# Shaping a minibinder for a WYL domain

A phenylalanine sits on a strand of the WYL domain-containing protein from Variovorax, next to a tyrosine and a helix rich in charged side chains. That patch was the site for a 91-residue helical minibinder. The structures here were computed, and every binding change reflects a model's prediction about the interface, with nothing measured.

Target sequence: MDTTSPPLDERLVTFTYRGWMFLCRAERIDDLTYRPVVRCQGRSDKPEDIELPDDTDNASYGTEAEALRHAEQQAVRWVHDRTSDGQGQM

Starting binder: DLEIIRELAAIARTDSRRERARRVRRLFRRYGAVRVARINLEVVRRLHPREARRNRWVVDWVAKNPDSPETAELLQFYVVPEYLEAYLAAQ

Co-folded model of the target and the binder:
């Protein structure tokens, strides 16, 4: 097991949505549960490094794939909240 | 509505986000964007009512922007294979 690399069973998903860059991962809570974790890396012209706050009341999931899907949803929701007129920005 | 749910399940298993969005867009043209988004949300509501409440904004966005390519891109993030498959298995 290589201690200088991310564990092979800890998946990382990167994607860009509407110009915003995200790093999503499934954080293992225990043997059978994972929680979504999302970091926003900003836009290409304005880099950032923000861990998005949980907006699901600590939801957790039984597989990495489920947690990663919900991390992506959290990122997408965050973008729309920041860019919607009168939504979450008043 | 089962025909739309079966098509959504097939879309959810497609590997590419771009291809999923493309297939969602075709589904929107065939059945109407709002109808597809509402059916998808109802699948979530059957299984996870609190999650469906958090996702209602997606249907609202689709209703305001039914013809935009961004709307199909948005919905494909909310097409969850595990939920669709569980729903179909219960039929």
């Amino acid at each position: 097991m290589d201690t200088t690399s991310p564990p092979l069973d800890e998946r990382l998903v990167t994607f860009t949505y509407r110009g915003w860059m995200f790093l999503c991962r499934a954080e293992r809570i225990d043997d059978l549960t994972y929680r979504p974790v999302v970091r926003c890396q900003g836009r290409s012209d304005k880099p950032e490094d923000i861990e998005l706050p949980d907006d699901t009341d600590n939801a957790s999931y039984g597989t990495e794939a489920e947690a990663l899907r919900h991390a992506e949803q959290q990122a997408v929701r965050w973008v729309h909240d920041r860019t919607s007129d009168g939504q979450g920005q008043m | 509505d089962l025909e739309i749910i079966r098509e959504l399940a097939a879309i959810a298993r497609t590997d590419s986000r771009r291809e999923r969005a493309r297939r969602v867009r075709r589904l929107f043209r065939r059945y109407g964007a709002v109808r597809v988004a509402r059916i998808n949300l109802e699948v979530v509501r059957r299984l996870h009512p609190r999650e469906a409440r958090r996702n209602r904004w997606v249907v609202d966005w689709v209703a305001k922007n039914p013809d935009s390519p961004e709307t199909a891109e948005l919905l494909q993030f909310y097409v969850v294979p595990e939920y669709l498959e569980a729903y179909l298995a219960a039929q």

Substitutions were always in the binder. Each mutant was compared with the parent sequence, meaning the best design up to that point.

## The strand-side pocket and the adjoining helix

F77->Q brought a large predicted loss. The binder's F77, on helix 5, had nestled among the target's F15, Y17, E72 and V76. Glutamine still reached F15 and hydrogen bonded to E72, but left Y17 and V76, perhaps a poor trade in a partly hydrophobic pocket.

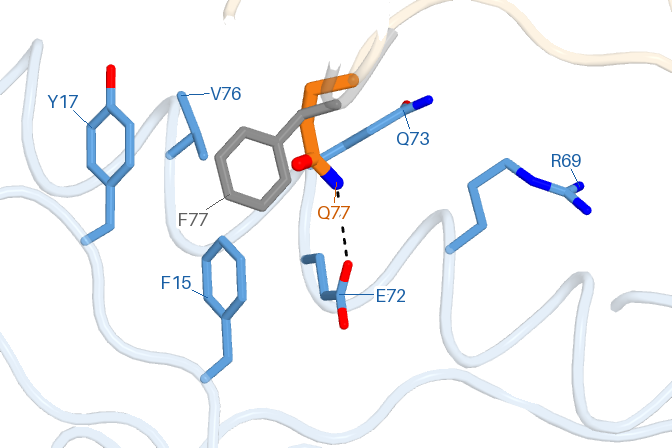
F77->Q beside target F15, Y17, E72 and V76, with the old side chain gray, the new one orange and target residues blue. Only one of the repeated predictions is pictured each time, with dashes for its possible hydrogen bonds; only those that persist from model to model count as bonds in the text.

P81->E was predicted to boost binding. The proline, on binder helix 6, had rested against target R69, whereas the glutamate found no lasting partner. Binder W57 gained contact with target V76, while hydrogen bonds to target Q73 and H70 disappeared. These contacts did not clearly explain the gain, though removing a rigid proline may have let the binder settle differently. This mutant became the parent sequence.

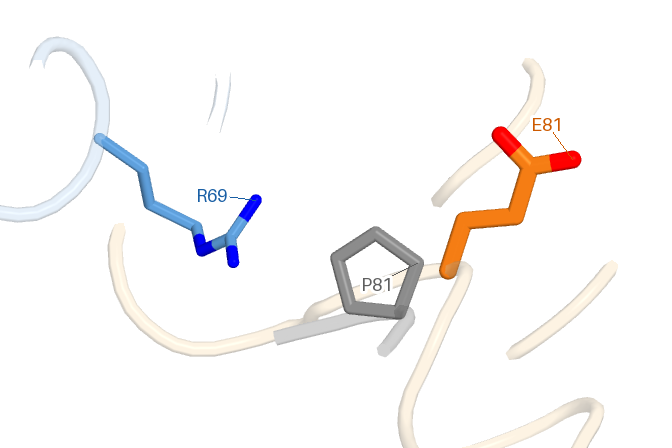
P81->E near target R69.

With R17->Q, L74->R, F77->W and Y78->A together, computed binding fell sharply. The model could not place this binder reliably. The set altered the side chains facing the pocket and removed the binder's R17 salt bridge to target E72, so no single cause stood out.

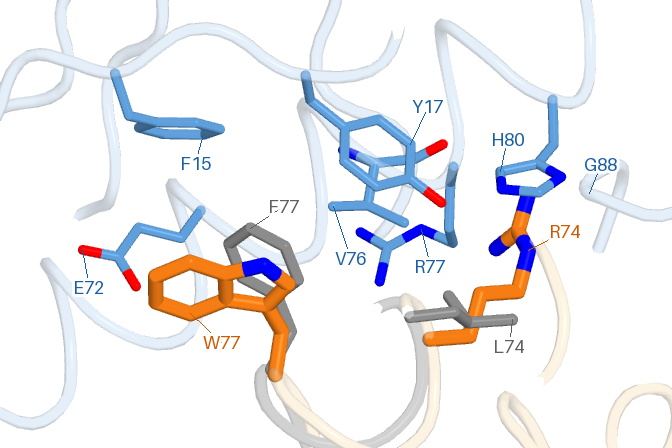
F77->W and L74->R, overlaid on the parent's pose, near target F15, Y17, V76 and H80.

F77->S left predicted binding about the same. Serine gave up the ring's pocket contacts and kept the backbone hydrogen bond to target Q73. Meanwhile binder R20 formed a salt bridge with target E72, which may have compensated. Filling the pocket was evidently not the only workable arrangement in the model.

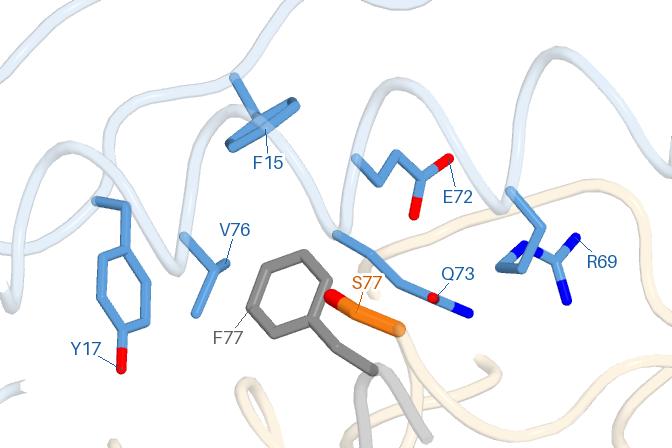
F77->S with target F15, Y17, E72, Q73 and V76.

## Along the target helix

E51->R produced a large predicted loss. On binder helix 4, the glutamate had lain against target H70. Arginine kept that contact and added a hydrogen bond to target Y61, but the salt bridge between binder R17 and target E72 vanished. The longer, oppositely charged side chain may have shifted the whole binder.

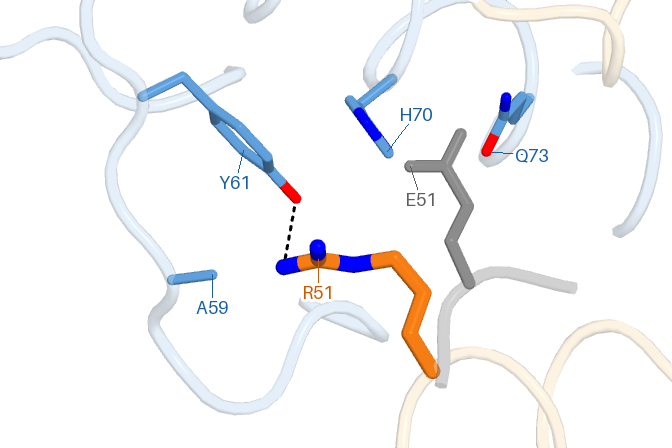
E51->R near target Y61 and H70.

Computed binding dropped steeply with Y78->Q. The tyrosine on binder helix 5 had leaned on target Q73, which glutamine only grazed. The binder also lost its salt bridge to target E72 and its packing against target Y17 and R69, suggesting that the ring helped seat a wider surface.

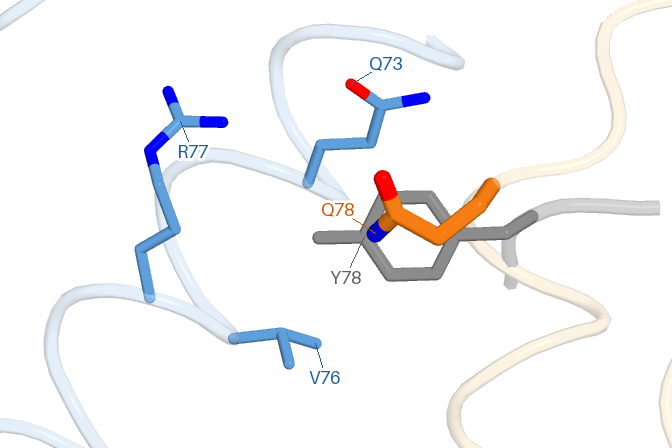
Y78->Q beside target Q73, V76 and R77.

W61->R was predicted to diminish binding. The tryptophan on binder helix 4 had covered target H80. Arginine hydrogen bonded to that histidine but brought a positive charge close to target R18. Repulsion and the loss of a broad aromatic face probably outweighed the new bond.

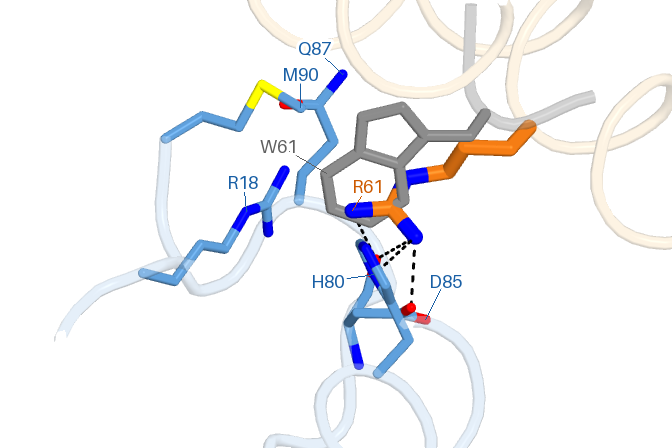
W61->R near target R18 and H80.

Y78->S gave a large predicted loss, and no dependable bound structure emerged. Serine is far too short to replace the tyrosine's surface against target Q73. As with glutamine, the result pointed to a need for bulk here.

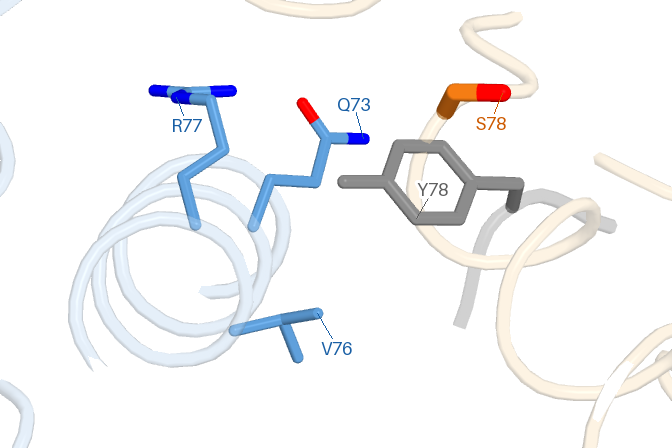
Y78->S beside target Q73, V76 and R77.

## Across the helix face and its borders

The combination of E51->Q, E70->Q, F77->Y and Y83->F sent computed binding far down. The binder's placement became uncertain, leaving no new contacts to interpret. Although each substitution looked conservative, together they removed negative charge near target H70 and R18, added a hydroxyl in the pocket and took one away near target R69 and H70.

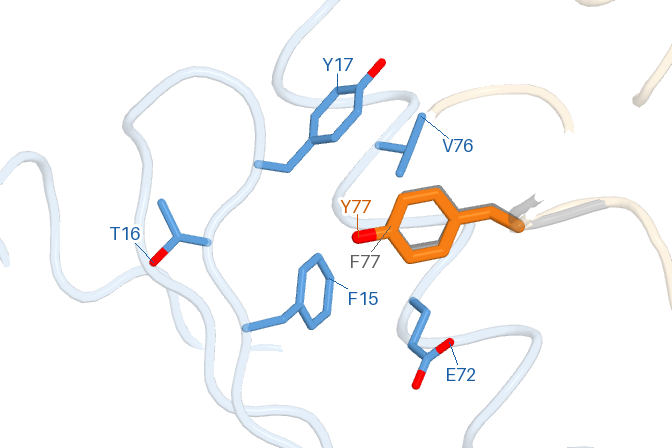
F77->Y, overlaid on the parent's pose, near target F15, Y17, E72 and V76.

R17->D, E51->R, W61->H and Y78->F were together predicted to diminish binding greatly. Aspartate lost the arginine's contacts with target F15 and E72, and its charge would be expected to repel E72. Binder R51 and H61 only brushed target H70 and H80, respectively, while F78 still met target Q73. E51->R had been costly alone, but its share here could not be separated.

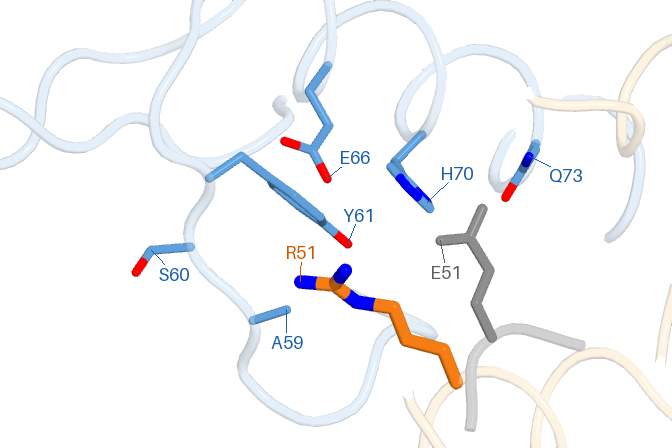
E51->R with target A59, Y61 and H70.

A large predicted loss followed R17->W, W57->D, E73->M and Y78->Q. The model found no convincing way to dock this mutant. In the parent sequence, W57 on helix 4 had spread across target V76, R77, H80 and Q87, a surface aspartate could hardly cover, and binder E73 had met target Y17. Y78->Q, already damaging alone, may also have contributed.

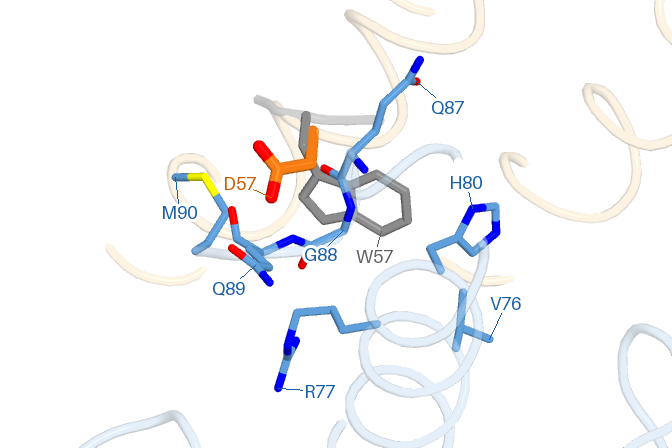
W57->D, overlaid on the parent's pose, near target V76, R77, H80 and Q87.

R17->M, K64->R, V80->M and E82->Q together delivered a predicted gain. On binder helix 2, methionine lay against target F15 and E72, replacing a salt bridge with a flexible, nonpolar contact. Binder R64 skimmed target D85 and Q89, where lysine had touched Q87, and M80 in the loop kept the contact with target R69.

Binder Q82 gave up the salt bridge to target R69, but the backbone at binder Q76 and F77 now hydrogen bonded to that arginine. Those bonds may have helped, though no one substitution could be credited. All four were carried into the new parent sequence.

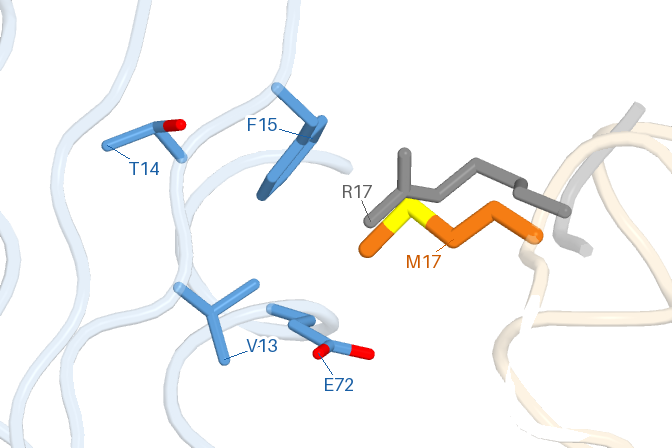
R17->M beside target F15 and E72.

## The pocket rim and the neighboring loop

Computed binding plunged with D60->N, E70->P, F77->Y and M80->E, and the modelled complex was too uncertain to read. Binder D60 had been only marginally involved, but binder E70 had formed a salt bridge with target R18. Proline removed that charge and may have distorted helix 5, while the other substitutions made the contacts at the pocket and target R69 more polar.

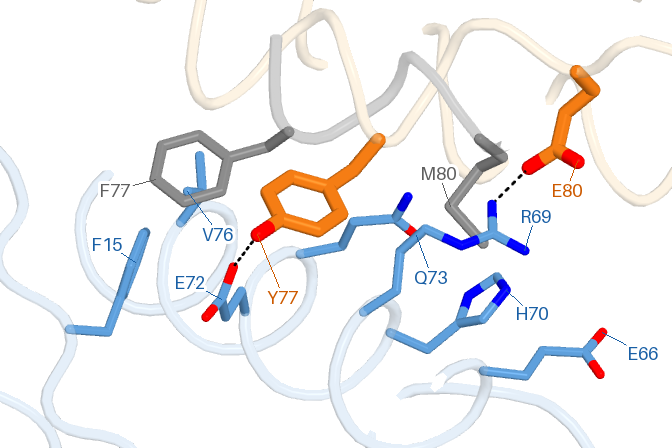
F77->Y and M80->E near target F15, R69, E72 and Q73.

On its own, F77->Y was a predicted loss. Tyrosine touched the same pocket residues as phenylalanine, but the backbone bond to target R69 disappeared and binder M17 lost target F15 and E72. Making room for the hydroxyl may have nudged these partners apart.

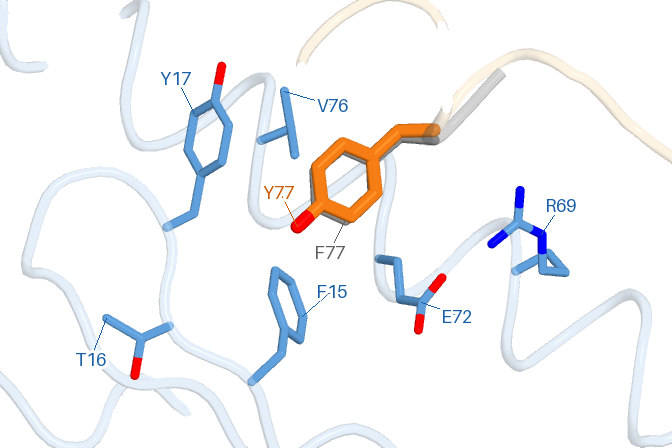
F77->Y among target F15, Y17, R69, E72 and V76.

N55->T, L74->Y, F77->I and Y78->F were predicted to diminish binding severely. No trustworthy arrangement of the two proteins resulted. Three substitutions reshaped the face of helix 5 that met the pocket and target Q73, and the fourth changed a light contact with Q73, so the cause remained unresolved.

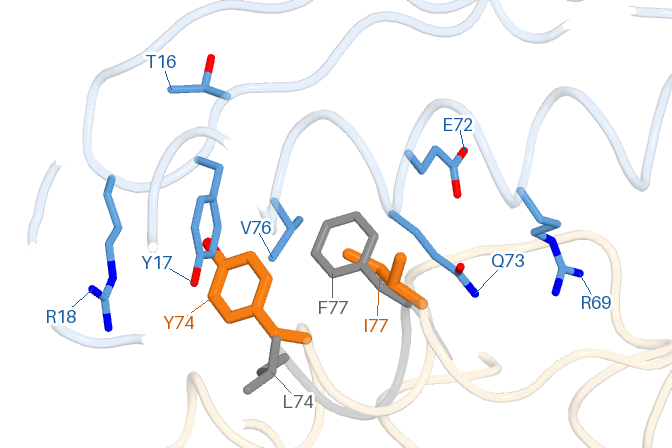
F77->I and L74->Y near target Y17, E72, Q73 and V76.

Computed binding went down with R64->K, Y78->F, M80->D and Q82->E. Binder K64 had no stable partner, while F78 touched target Q73 and V76. Binder D80 hydrogen bonded to target Q73 in place of methionine's contact with target R69. Binder E82 sat against target E66, and those like charges were one plausible contributor.

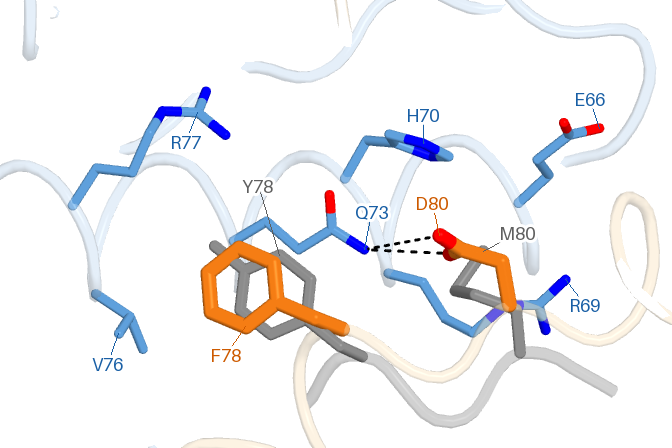
Y78->F and M80->D near target R69, Q73 and V76.

L74->F made little difference to predicted binding, and the leucine was retained. It had only skirted target Y17, V76 and H80. Phenylalanine pressed more closely against V76 and H80, but binder W57 lost V76, so one contact may simply have replaced another.

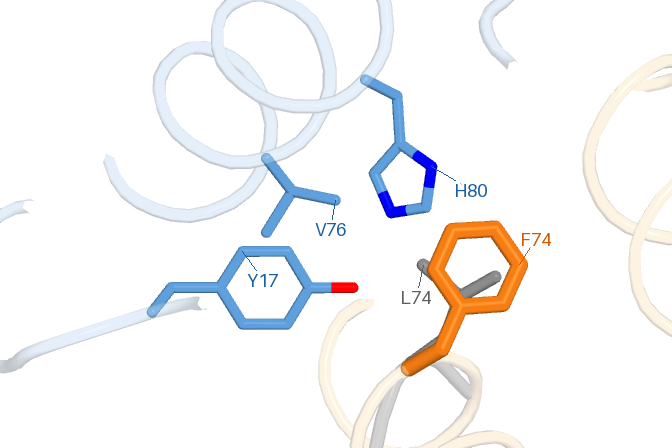
L74->F beside target Y17, V76 and H80.

F77->I was predicted to diminish binding. Isoleucine kept the pocket contacts and the backbone bonds to target R69 and Q73. However, binder M17 lost target E72, and the salt bridge from binder E70 to target R18 broke. The branched side chain may have seated the surrounding binder less well.

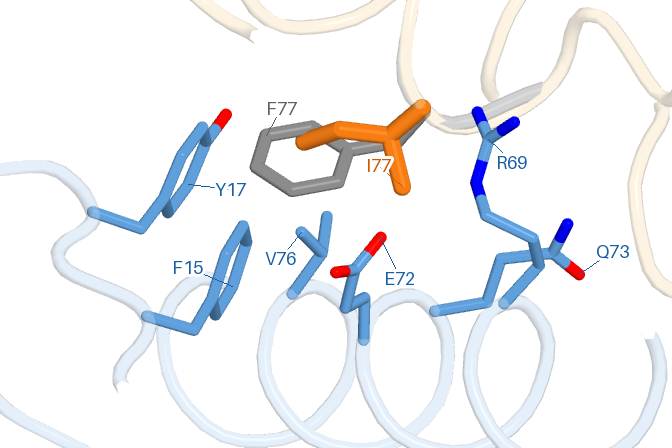
F77->I among target F15, Y17, E72, Q73 and V76.

## The assembled interface

The best design overall carried R17->M, K64->R, V80->M, P81->E and E82->Q. It was predicted to bind better than the starting design, with a confidently modelled interface.

Final binder: DLEIIRELAAIARTDSMRERARRVRRLFRRYGAVRVARINLEVVRRLHPREARRNRWVVDWVARNPDSPETAELLQFYVMEQYLEAYLAAQ

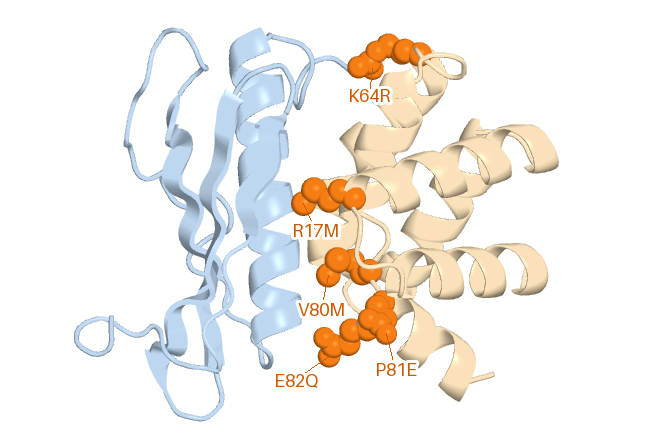
The final complex, with the target pale blue, the binder pale orange and side chains that differ from the start as orange spheres.

## What the predictions favor

The predictions favor aromatic side chains along the target helix: binder Y78 against target Q73, W61 against target H80, and W57 across target V76, R77 and H80, although W57 was never changed alone. Phenylalanine at binder 77 suits the pocket of target F15, Y17, E72 and V76. Serine was tolerated there in an earlier parent sequence, but glutamine, tyrosine and isoleucine were not.

Around this core, the favored design keeps binder E51 by target H70 and binder E70 by target R18, with backbone hydrogen bonds to target R69. Glutamate is preferred to proline at binder 81. Methionines at binder 17 and 80 and a neutral residue at 82 have support only as part of a group, while position 74 accepts leucine or phenylalanine.

The clearest things to avoid are arginine at binder 51 or 61 and smaller polar side chains at 78. A new hydrogen bond to this target often came with a predicted loss when packing or salt bridges gave way elsewhere.